Side-chain replacements in a minibinder against a PqqD family protein

The target is a PqqD family protein from Lachnospiraceae.

Target sequence: MAVINNSKYIMLLRGNKGKGRGKEKMKKTEGYVVRRLEDEYLVLPSGRRTEEVNEVISLSETAGFIYMHAECAENVDELAQLVAEEYEIESAEVLEDVRNVVLILQKKGILL

Starting binder sequence: QFKFEPGKEKTDEEIKELVDYLFEGILELVRRRASKAKKMSPEEMEERVRETLYEALKENNGQLSLNNAFQLLGKVLKILVRSN

In silico complex, binder last:
Amino acid sequence: MAVINNSKYIMLLRGNKGKGRGKEKMKKTEGYVVRRLEDEYLVLPSGRRTEEVNEVISLSETAGFIYMHAECAENVDELAQLVAEEYEIESAEVLEDVRNVVLILQKKGILL
Amino acid sequence: QFKFEPGKEKTDEEIKELVDYLFEGILELVRRRASKAKKMSPEEMEERVRETLYEALKENNGQLSLNNAFQLLGKVLKILVRSN
Repeated sequence: MAVINNSKYIMLLRGNKGKGRGKEKMKKTEGYVVRRLEDEYLVLPSGRRTEEVNEVISLSETAGFIYMHAECAENVDELAQLVAEEYEIESAEVLEDVRNVVLILQKKGILL
Repeated sequence: QFKFEPGKEKTDEEIKELVDYLFEGILELVRRRASKAKKMSPEEMEERVRETLYEALKENNGQLSLNNAFQLLGKVLKILVRSN
């Protein structure tokens, strides 16, 4: 599962980043606007954040789905179930990947 | 120069001027990448990129810094060429 395009290209990571804060409800960082373009999502700083952020982030279709639905889930395990349902795959097959995506989004500062 | 100040909301006309500025700044790259489109002519791809860039900048009322706006153009171009 490709997470972020080539400027922040990250190969699918198996077993490397399973130690996120998976029990807490996630929240999206204020000061961003999101636009879907084809199979990707563009996350653009707005307002005062335009003065602080040096990057325009694009997310793959799957990473964008995770980002857009993060607040619909009470924790990362539940978010992985939403991903599993959307893409018709087993939740256990994607849980580690979803955890890694959440960590990446948190490291980028667009998810809290 | 100051008309593209980051964080400042811009009129539709100022955003159109910003799009022109961004395109002219990397015109050779835009043309080279647009020629790789498979489903439309390079000219059609360039217009599609211009329109898409304009609409994306409007989502943010034109507030992006120039550096981020050039990054946005590059991403729009890459995505649209890959998809078409």

All structures and binding changes here are computed predictions, with nothing measured at the bench.

1. With p.Lys75Ile, computed binding goes up, and this mutant becomes the current lead. In the binder's fourth helix, Lys75 lies against target Leu42 and Val56 and hydrogen-bonds to the Val56 backbone. Isoleucine keeps only the nonpolar contact with Val56. That is less contact, but a compact hydrocarbon side chain probably suits this greasy patch better than a charge that is costly to take out of water.

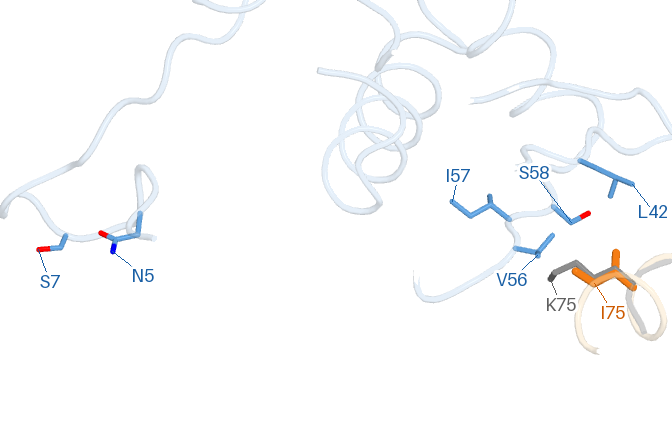
Close-up of p.Lys75Ile near target Leu42, Val56 and Ser58, with the old side chain gray, the new one orange and target residues blue. Throughout, dashed lines are the polar contacts of just the one model drawn; the description keeps to bonds found in a majority of the models.

2. The p.Thr52Met mutant ranks far lower than the current lead. Binder Thr52, in the third helix, rests against target Leu37, whereas the methionine version cannot be placed reliably on the target. Methionine is a reasonable partner for leucine in general, so its extra length may be the trouble here.

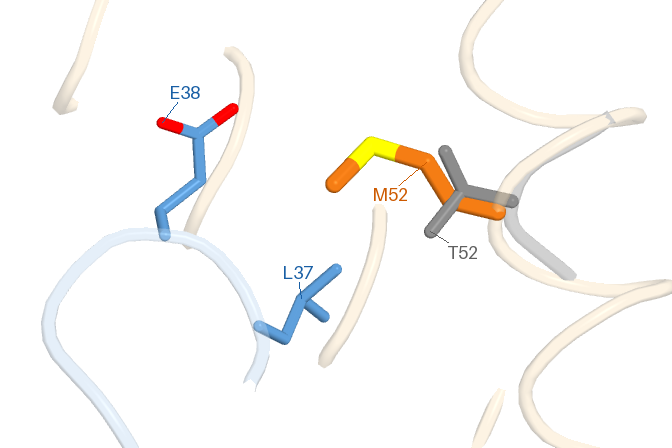
The p.Thr52Met replacement beside target Leu37 and Glu38.

3. Combining p.Leu64Tyr/p.Gln71Arg/p.Asn84Phe makes the modelled interaction much weaker. In the lead, loop residue Leu64 meets target Pro45, Gln71 in the fourth helix hydrogen-bonds to the backbone of target Val56, and the terminal Asn84 grazes target Glu38. All three side chains grow, but the resulting complex is too uncertain to show which is responsible.

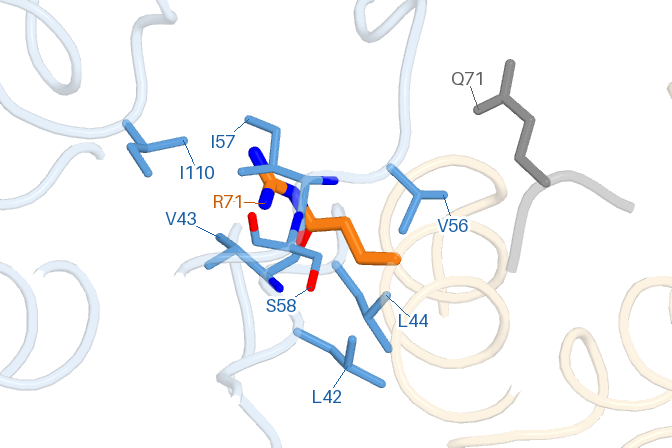
The p.Gln71Arg replacement, laid onto the lead's pose, near target Leu44, Val56 and Ile57.

4. The replacement p.Arg48His is expected to reduce affinity sharply. From the binder's third helix, Arg48 forms a salt bridge with target Glu38. Histidine is shorter and mostly neutral, which could make it a poor neighbor for that carboxylate, although the mutant gives no dependable binding geometry to inspect.

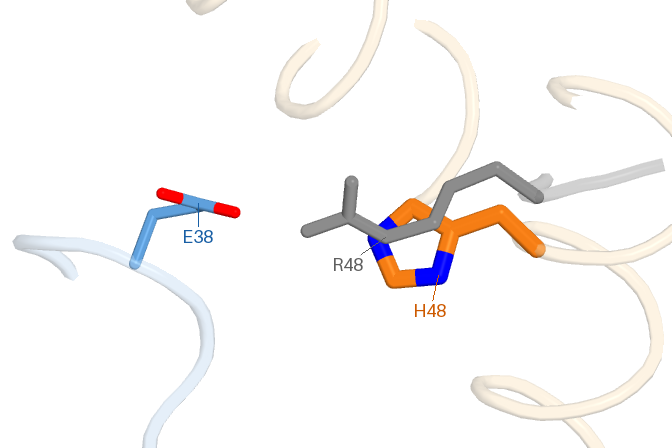
The p.Arg48His replacement and target Glu38.

5. At the same position, p.Arg48Lys leaves computed binding about level, and the lead keeps arginine. Lysine makes no consistent target contact, so the salt bridge to target Glu38 appears dispensable. Taken with the histidine result, this suggests that a positive charge or a flexible chain near the acidic loop matters more than one particular ion pair.

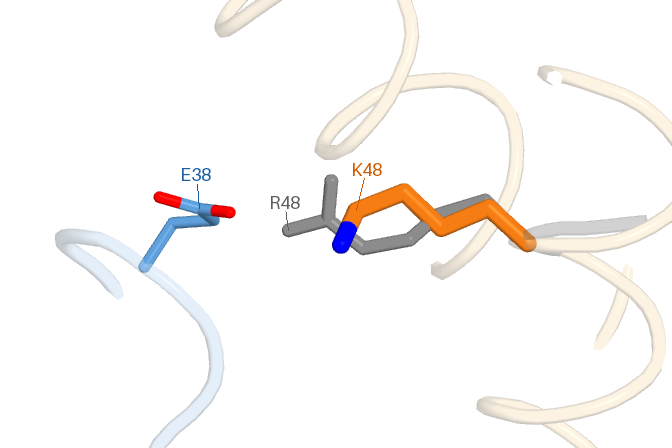
The p.Arg48Lys replacement and target Glu38.

6. The p.Gln63Thr/p.Gln71Asp/p.Ile79His mutant is predicted to bind far worse. In the lead, Gln63 and Gln71 hydrogen-bond to the target backbone at Gly47 and Val56, respectively, while Ile79 nestles against target Leu37, Glu38 and Glu40. The mutant's placement is unresolved. Shorter side chains may fail to reach the backbone, and histidine may fit poorly in isoleucine's place, but these effects cannot be separated.

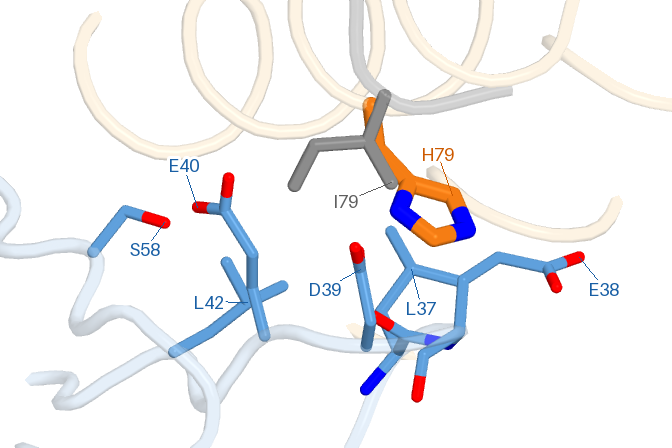
The p.Ile79His replacement, superimposed on the lead's pose, with target Leu37, Glu38 and Glu40.

7. Computed binding goes down with p.Glu55Asp/p.Leu64Gly/p.Ile75Val. Binder position 55 only skims target Arg35 with either acid. Glycine gives up the leucine's contact with target Pro45, and valine only brushes target Leu42 and Val56. New hydrogen bonds appear, from binder Gln63 to target Thr50 and from binder Ser65 and Asn68 to target Asn54, but they apparently do not repay the lost packing.

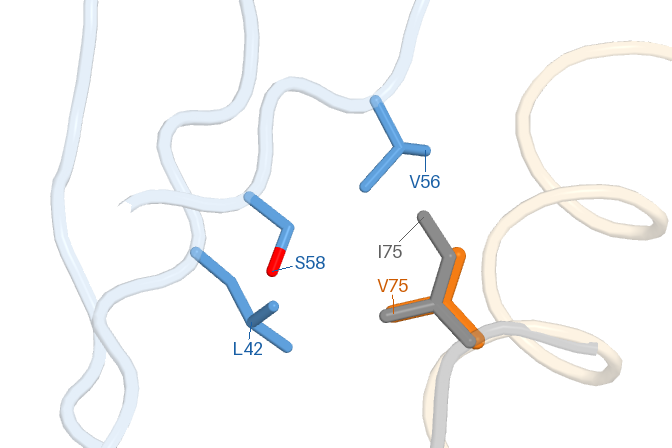
The p.Ile75Val replacement from the triple mutant, with target Leu42, Val56 and Ser58.

8. On its own, p.Gln71Phe ranks far lower. Binder Gln71 both leans on target Val56 and hydrogen-bonds to its backbone, and no trustworthy arrangement emerges with phenylalanine. The ring is bulkier and cannot make that bond, so the site likely favors the reach and polar tip of glutamine.

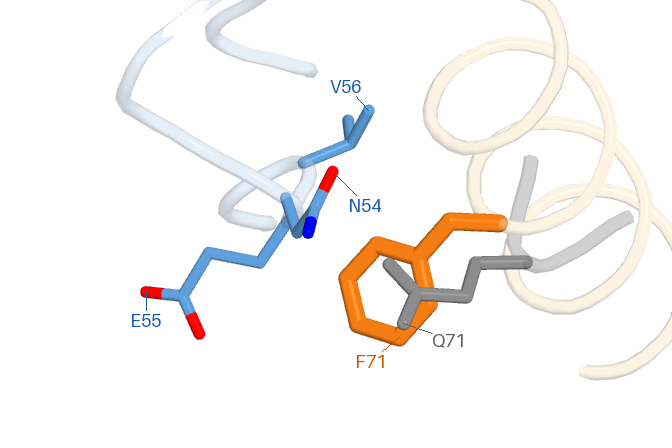
The p.Gln71Phe replacement alongside target Asn54, Glu55 and Val56.

9. The modelled interaction gets weaker with p.Val76Leu. Val76, in the binder's fourth helix, sits against target Leu37, whereas leucine makes only glancing contact with target Leu37 and Leu42. An extra carbon thus yields looser packing, which suggests that shape counts for more than hydrophobicity here.

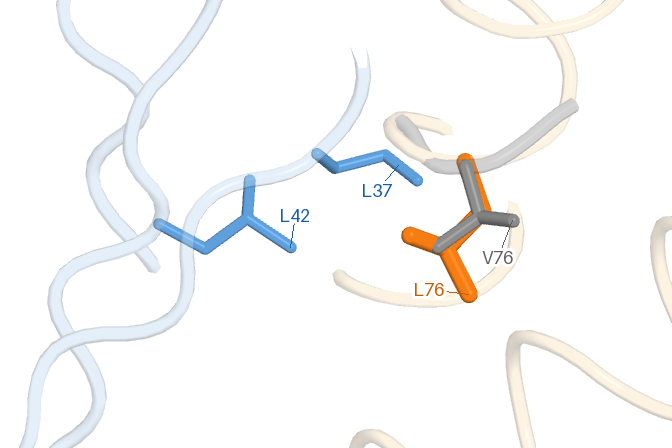
The p.Val76Leu replacement near target Leu37 and Leu42.

10. Taken alone, p.Ile75Val is predicted to bind worse than the lead. The shorter side chain loses isoleucine's contact with target Val56 and only just reaches target Leu42 and Ser58. Binder Leu72 now meets Val56 instead, seemingly without making up the difference. This replacement could therefore explain some of the decline in mutant 7.

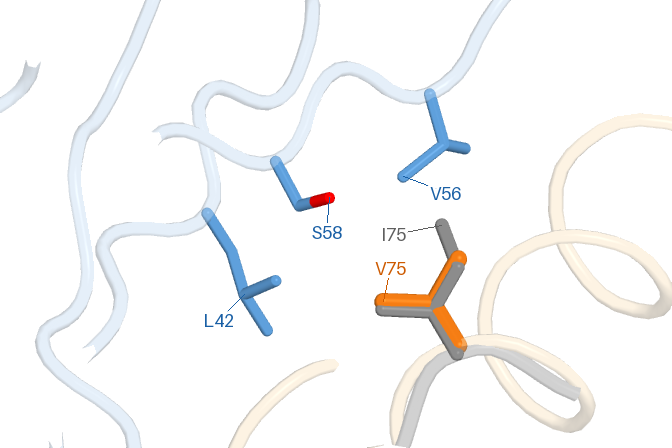
The single p.Ile75Val replacement with target Leu42, Val56 and Ser58.

11. For p.Glu55Leu/p.Asn68Asp/p.Ile75Met, computed binding drops steeply. The lead's Asn68 and Ile75 both touch target Val56, while its Glu55 has marginal contact with target Arg35. The mutant has no well-defined docking position. Aspartate might be unwelcome near the target's backbone carbonyls, but either accompanying replacement could also contribute.

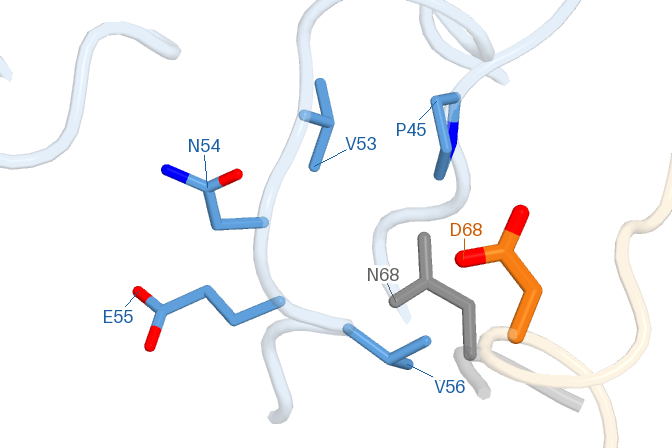
The p.Asn68Asp replacement, overlaid on the lead's pose, near target Val53, Asn54, Glu55 and Val56.

12. Introducing p.Ile75Phe is expected to reduce affinity. The ring keeps the contact with target Val56 and extends to target Leu42 and Ser58, and binder Asn68 picks up target Asn54. These added contacts do not explain the decline. Since lysine, valine and phenylalanine all rank below isoleucine, the position seems to prefer a nonpolar side chain of intermediate size.

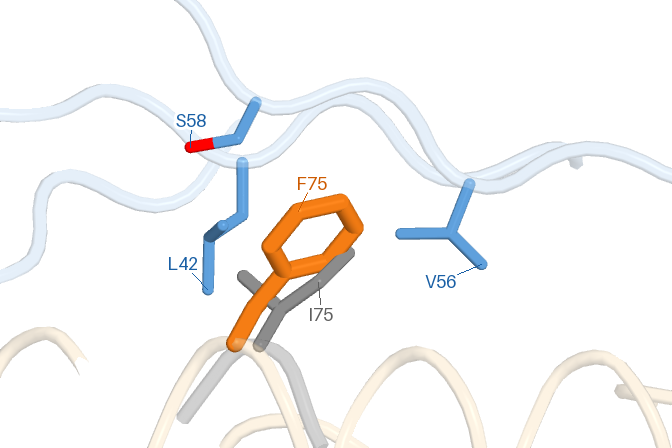
The p.Ile75Phe replacement among target Leu42, Val56 and Ser58.

13. The p.Gly7Asn/p.Thr52Val/p.Leu64His combination ranks much lower. In the lead, loop residue Gly7 lightly touches target Thr50, Thr52 meets target Leu37, and Leu64 meets target Pro45. The mutant's contacts cannot be assigned with confidence. Every mutant that replaces Leu64 has fared poorly, hinting that the proline wants an aliphatic partner, though none changes that position alone.

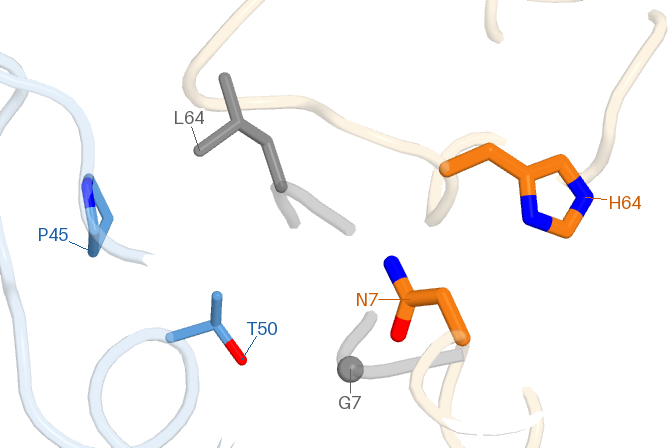
The p.Gly7Asn/p.Leu64His replacements, laid onto the lead's pose, with target Pro45 and Thr50.

14. With p.Arg82Trp, the modelled interaction becomes far weaker. Near the end of the binder's fourth helix, Arg82 forms salt bridges with target Asp39 and Glu40, while tryptophan finds no lasting partner. Binder Val76 also loses target Leu37, and binder Ser83 loses target Glu38. The charge pairing probably holds this end of the helix against the acidic loop.

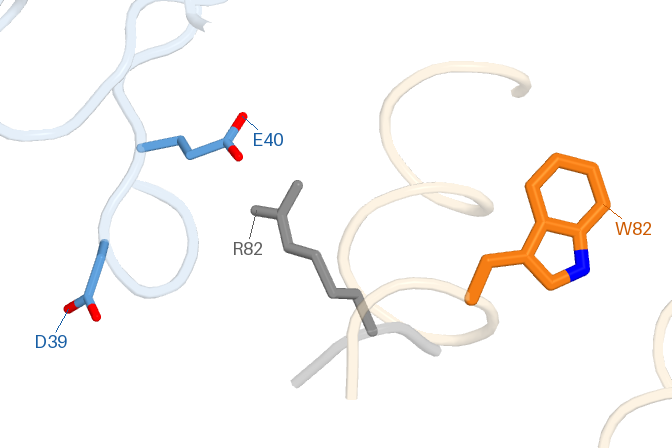
The p.Arg82Trp replacement beside target Asp39 and Glu40.

15. The p.Asn60Leu/p.Asn68Phe/p.Ile79Val mutant is predicted to bind much worse. Binder Leu60 trades a hydrogen bond to the target Pro45 backbone for packing against Leu44 and Pro45. Phe68 spreads across target Pro45, Asn54, Glu55 and Val56, and Val79 falls short of target Glu40. Elsewhere, binder Gln63 moves from target Gly47 to Thr50, and binder Thr52 and Glu59 lose packing with target Leu37 and Arg35. The new nonpolar contacts may come at the expense of the surrounding fit, but no single replacement can be blamed.

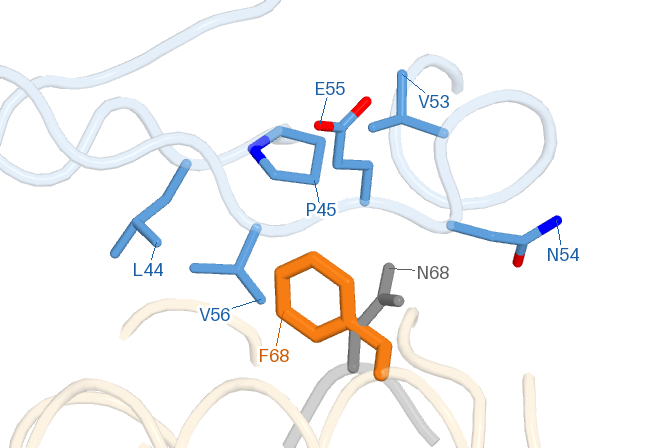
The p.Asn68Phe replacement with target Pro45, Asn54, Glu55 and Val56.

16. The replacement p.Glu55Trp is expected to enhance affinity, and it joins Ile75 in the current lead. In the binder's third helix, glutamate hardly reaches target Arg35, whereas tryptophan covers target Val33, Val34, Arg35, Leu42 and Leu44. Binder Asn60 and Asn67 gain hydrogen bonds to the target backbone, and binder Leu80 gains target Leu37. Covering this largely nonpolar strand surface plausibly outweighs the contacts lost between binder Thr52 and target Leu37, and between binder Glu59 and target Arg35, including their salt bridge.

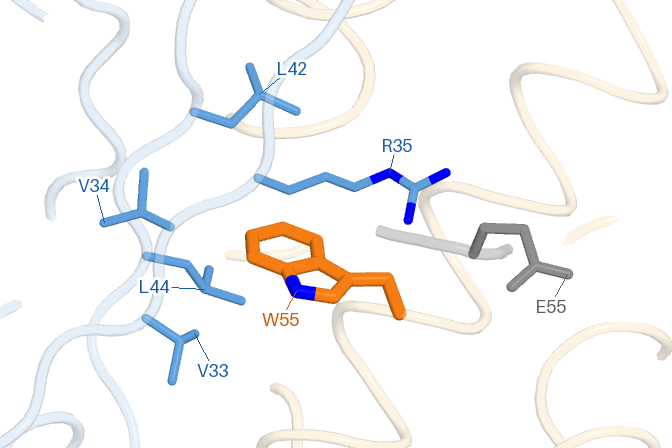
The p.Glu55Trp replacement with target Val33, Val34, Arg35, Leu42 and Leu44.

17. Computed binding falls a long way with p.Arg48Met/p.Trp55Glu/p.Ile79Asn. This removes the charge paired with target Glu38, takes the tryptophan off the target's strands, and puts a polar amide where isoleucine meets target Leu37, Glu38 and Glu40. No reliable complex is predicted, and each replacement's share of the loss is unknown.

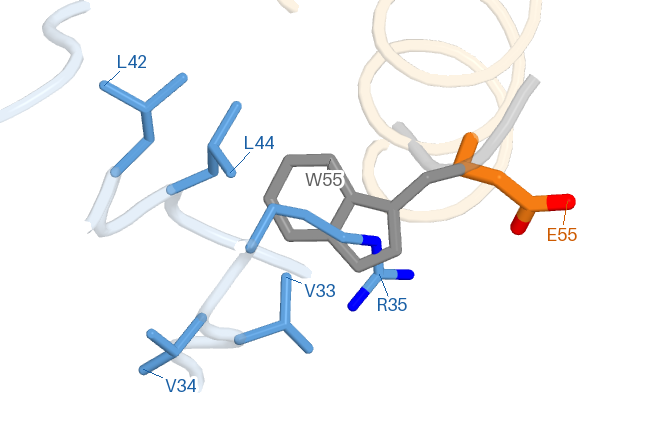
The p.Trp55Glu replacement near target Val33, Arg35, Leu42 and Leu44.

18. The p.Ala56Ile/p.Asn68Gln/p.Ser83Asn mutant ranks higher and becomes the current lead. Where binder Ala56 scarcely reaches target Leu44, isoleucine lies along target Arg35. Gln68 retains target Val56, touches Thr50 and hydrogen-bonds to the target backbone at Thr50 and Val53. Asn83 retains target Glu38 and adds a hydrogen bond to Asp39. The binder also shifts: its Pro6, Gly7 and Thr52 engage target Glu51, Thr50 and Leu37, respectively, while its Trp55 leaves target Val33, Val34 and Arg35. Longer reach may help at all three replaced sites, but the credit belongs to the set.

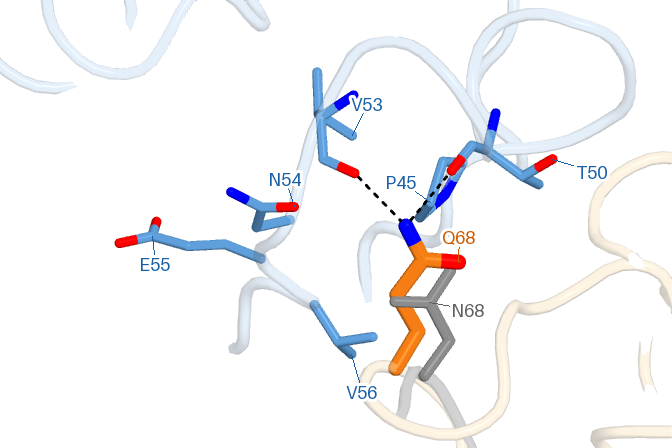
The p.Asn68Gln replacement with target Thr50, Val53 and Val56.

19. Adding p.Asn60Trp weakens the modelled interaction, so the lead stays as it is. Binder Asn60, in the third helix, touches target Val33 and hydrogen-bonds to the Pro45 backbone. Tryptophan contacts target Val33, Arg35 and Leu44 but forfeits that bond, and binder Pro6, Gly7 and Leu64 lose their contacts with target Glu51, Thr50 and Pro45. A small amide seems to fit better, consistent with mutant 15.

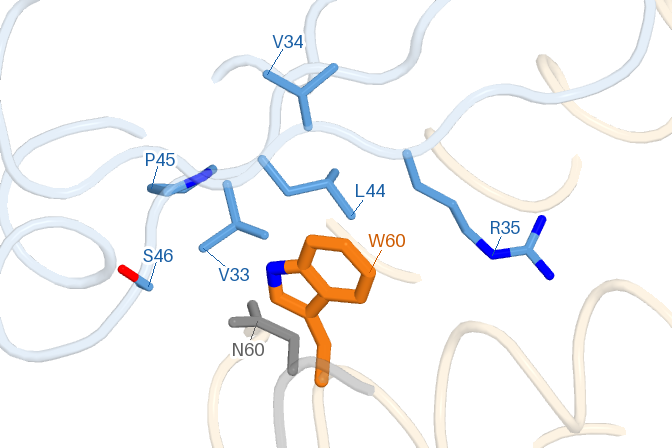
The p.Asn60Trp replacement among target Val33, Arg35, Leu44 and Pro45.

The best-ranked design overall is mutant 18, which carries p.Glu55Trp/p.Ala56Ile/p.Asn68Gln/p.Lys75Ile/p.Ser83Asn relative to the start. It is predicted to bind far better than the starting binder, and its interface is modelled with confidence.

Final binder sequence: QFKFEPGKEKTDEEIKELVDYLFEGILELVRRRASKAKKMSPEEMEERVRETLYWILKENNGQLSLNQAFQLLGIVLKILVRNN

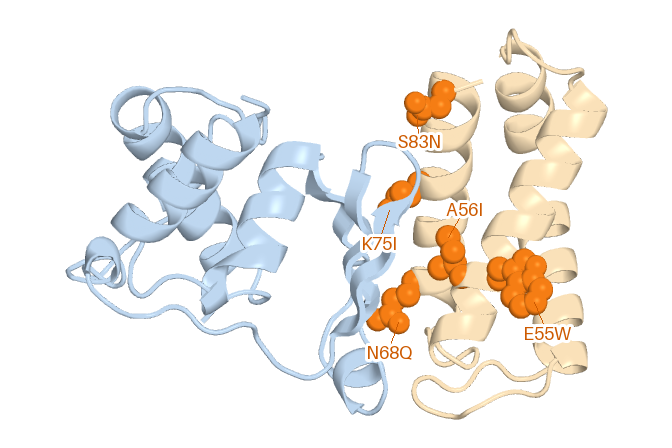
The whole final complex, with the target pale blue, the binder pale orange and the side chains that differ from the start as orange spheres.

For this target, the predictions favor closely sized nonpolar side chains along the binder's fourth helix: Ile75 against target Val56 and Ser58, and Val76 and Ile79 against target Leu37. Binder Thr52, Ile56 and Leu64 extend the packing across target Leu37, Arg35 and Pro45. Tryptophan at binder position 55 improves computed binding when introduced, but it is not among the main contacts after the binder shifts, so its final contribution is uncertain.

Around that core, the favored design uses amides at binder positions 60, 63, 68 and 71 to hydrogen-bond to the target's exposed backbone, while the backbone of binder Gly7 bonds to target Thr50. The target's acidic stretch, Glu38 to Glu40, is best matched by arginine at binder position 82, with Leu80 and Asn83 alongside and either arginine or lysine at 48. Binder Glu59 supplies the opposite charge for target Arg35.

The predictions argue against aromatic rings at binder positions 60, 71, 75 and 82, lysine or valine at 75, histidine at 48, methionine at 52 and leucine at 76. Extra contact is a poor guide by itself, since a larger side chain can touch more of the target and still rank lower.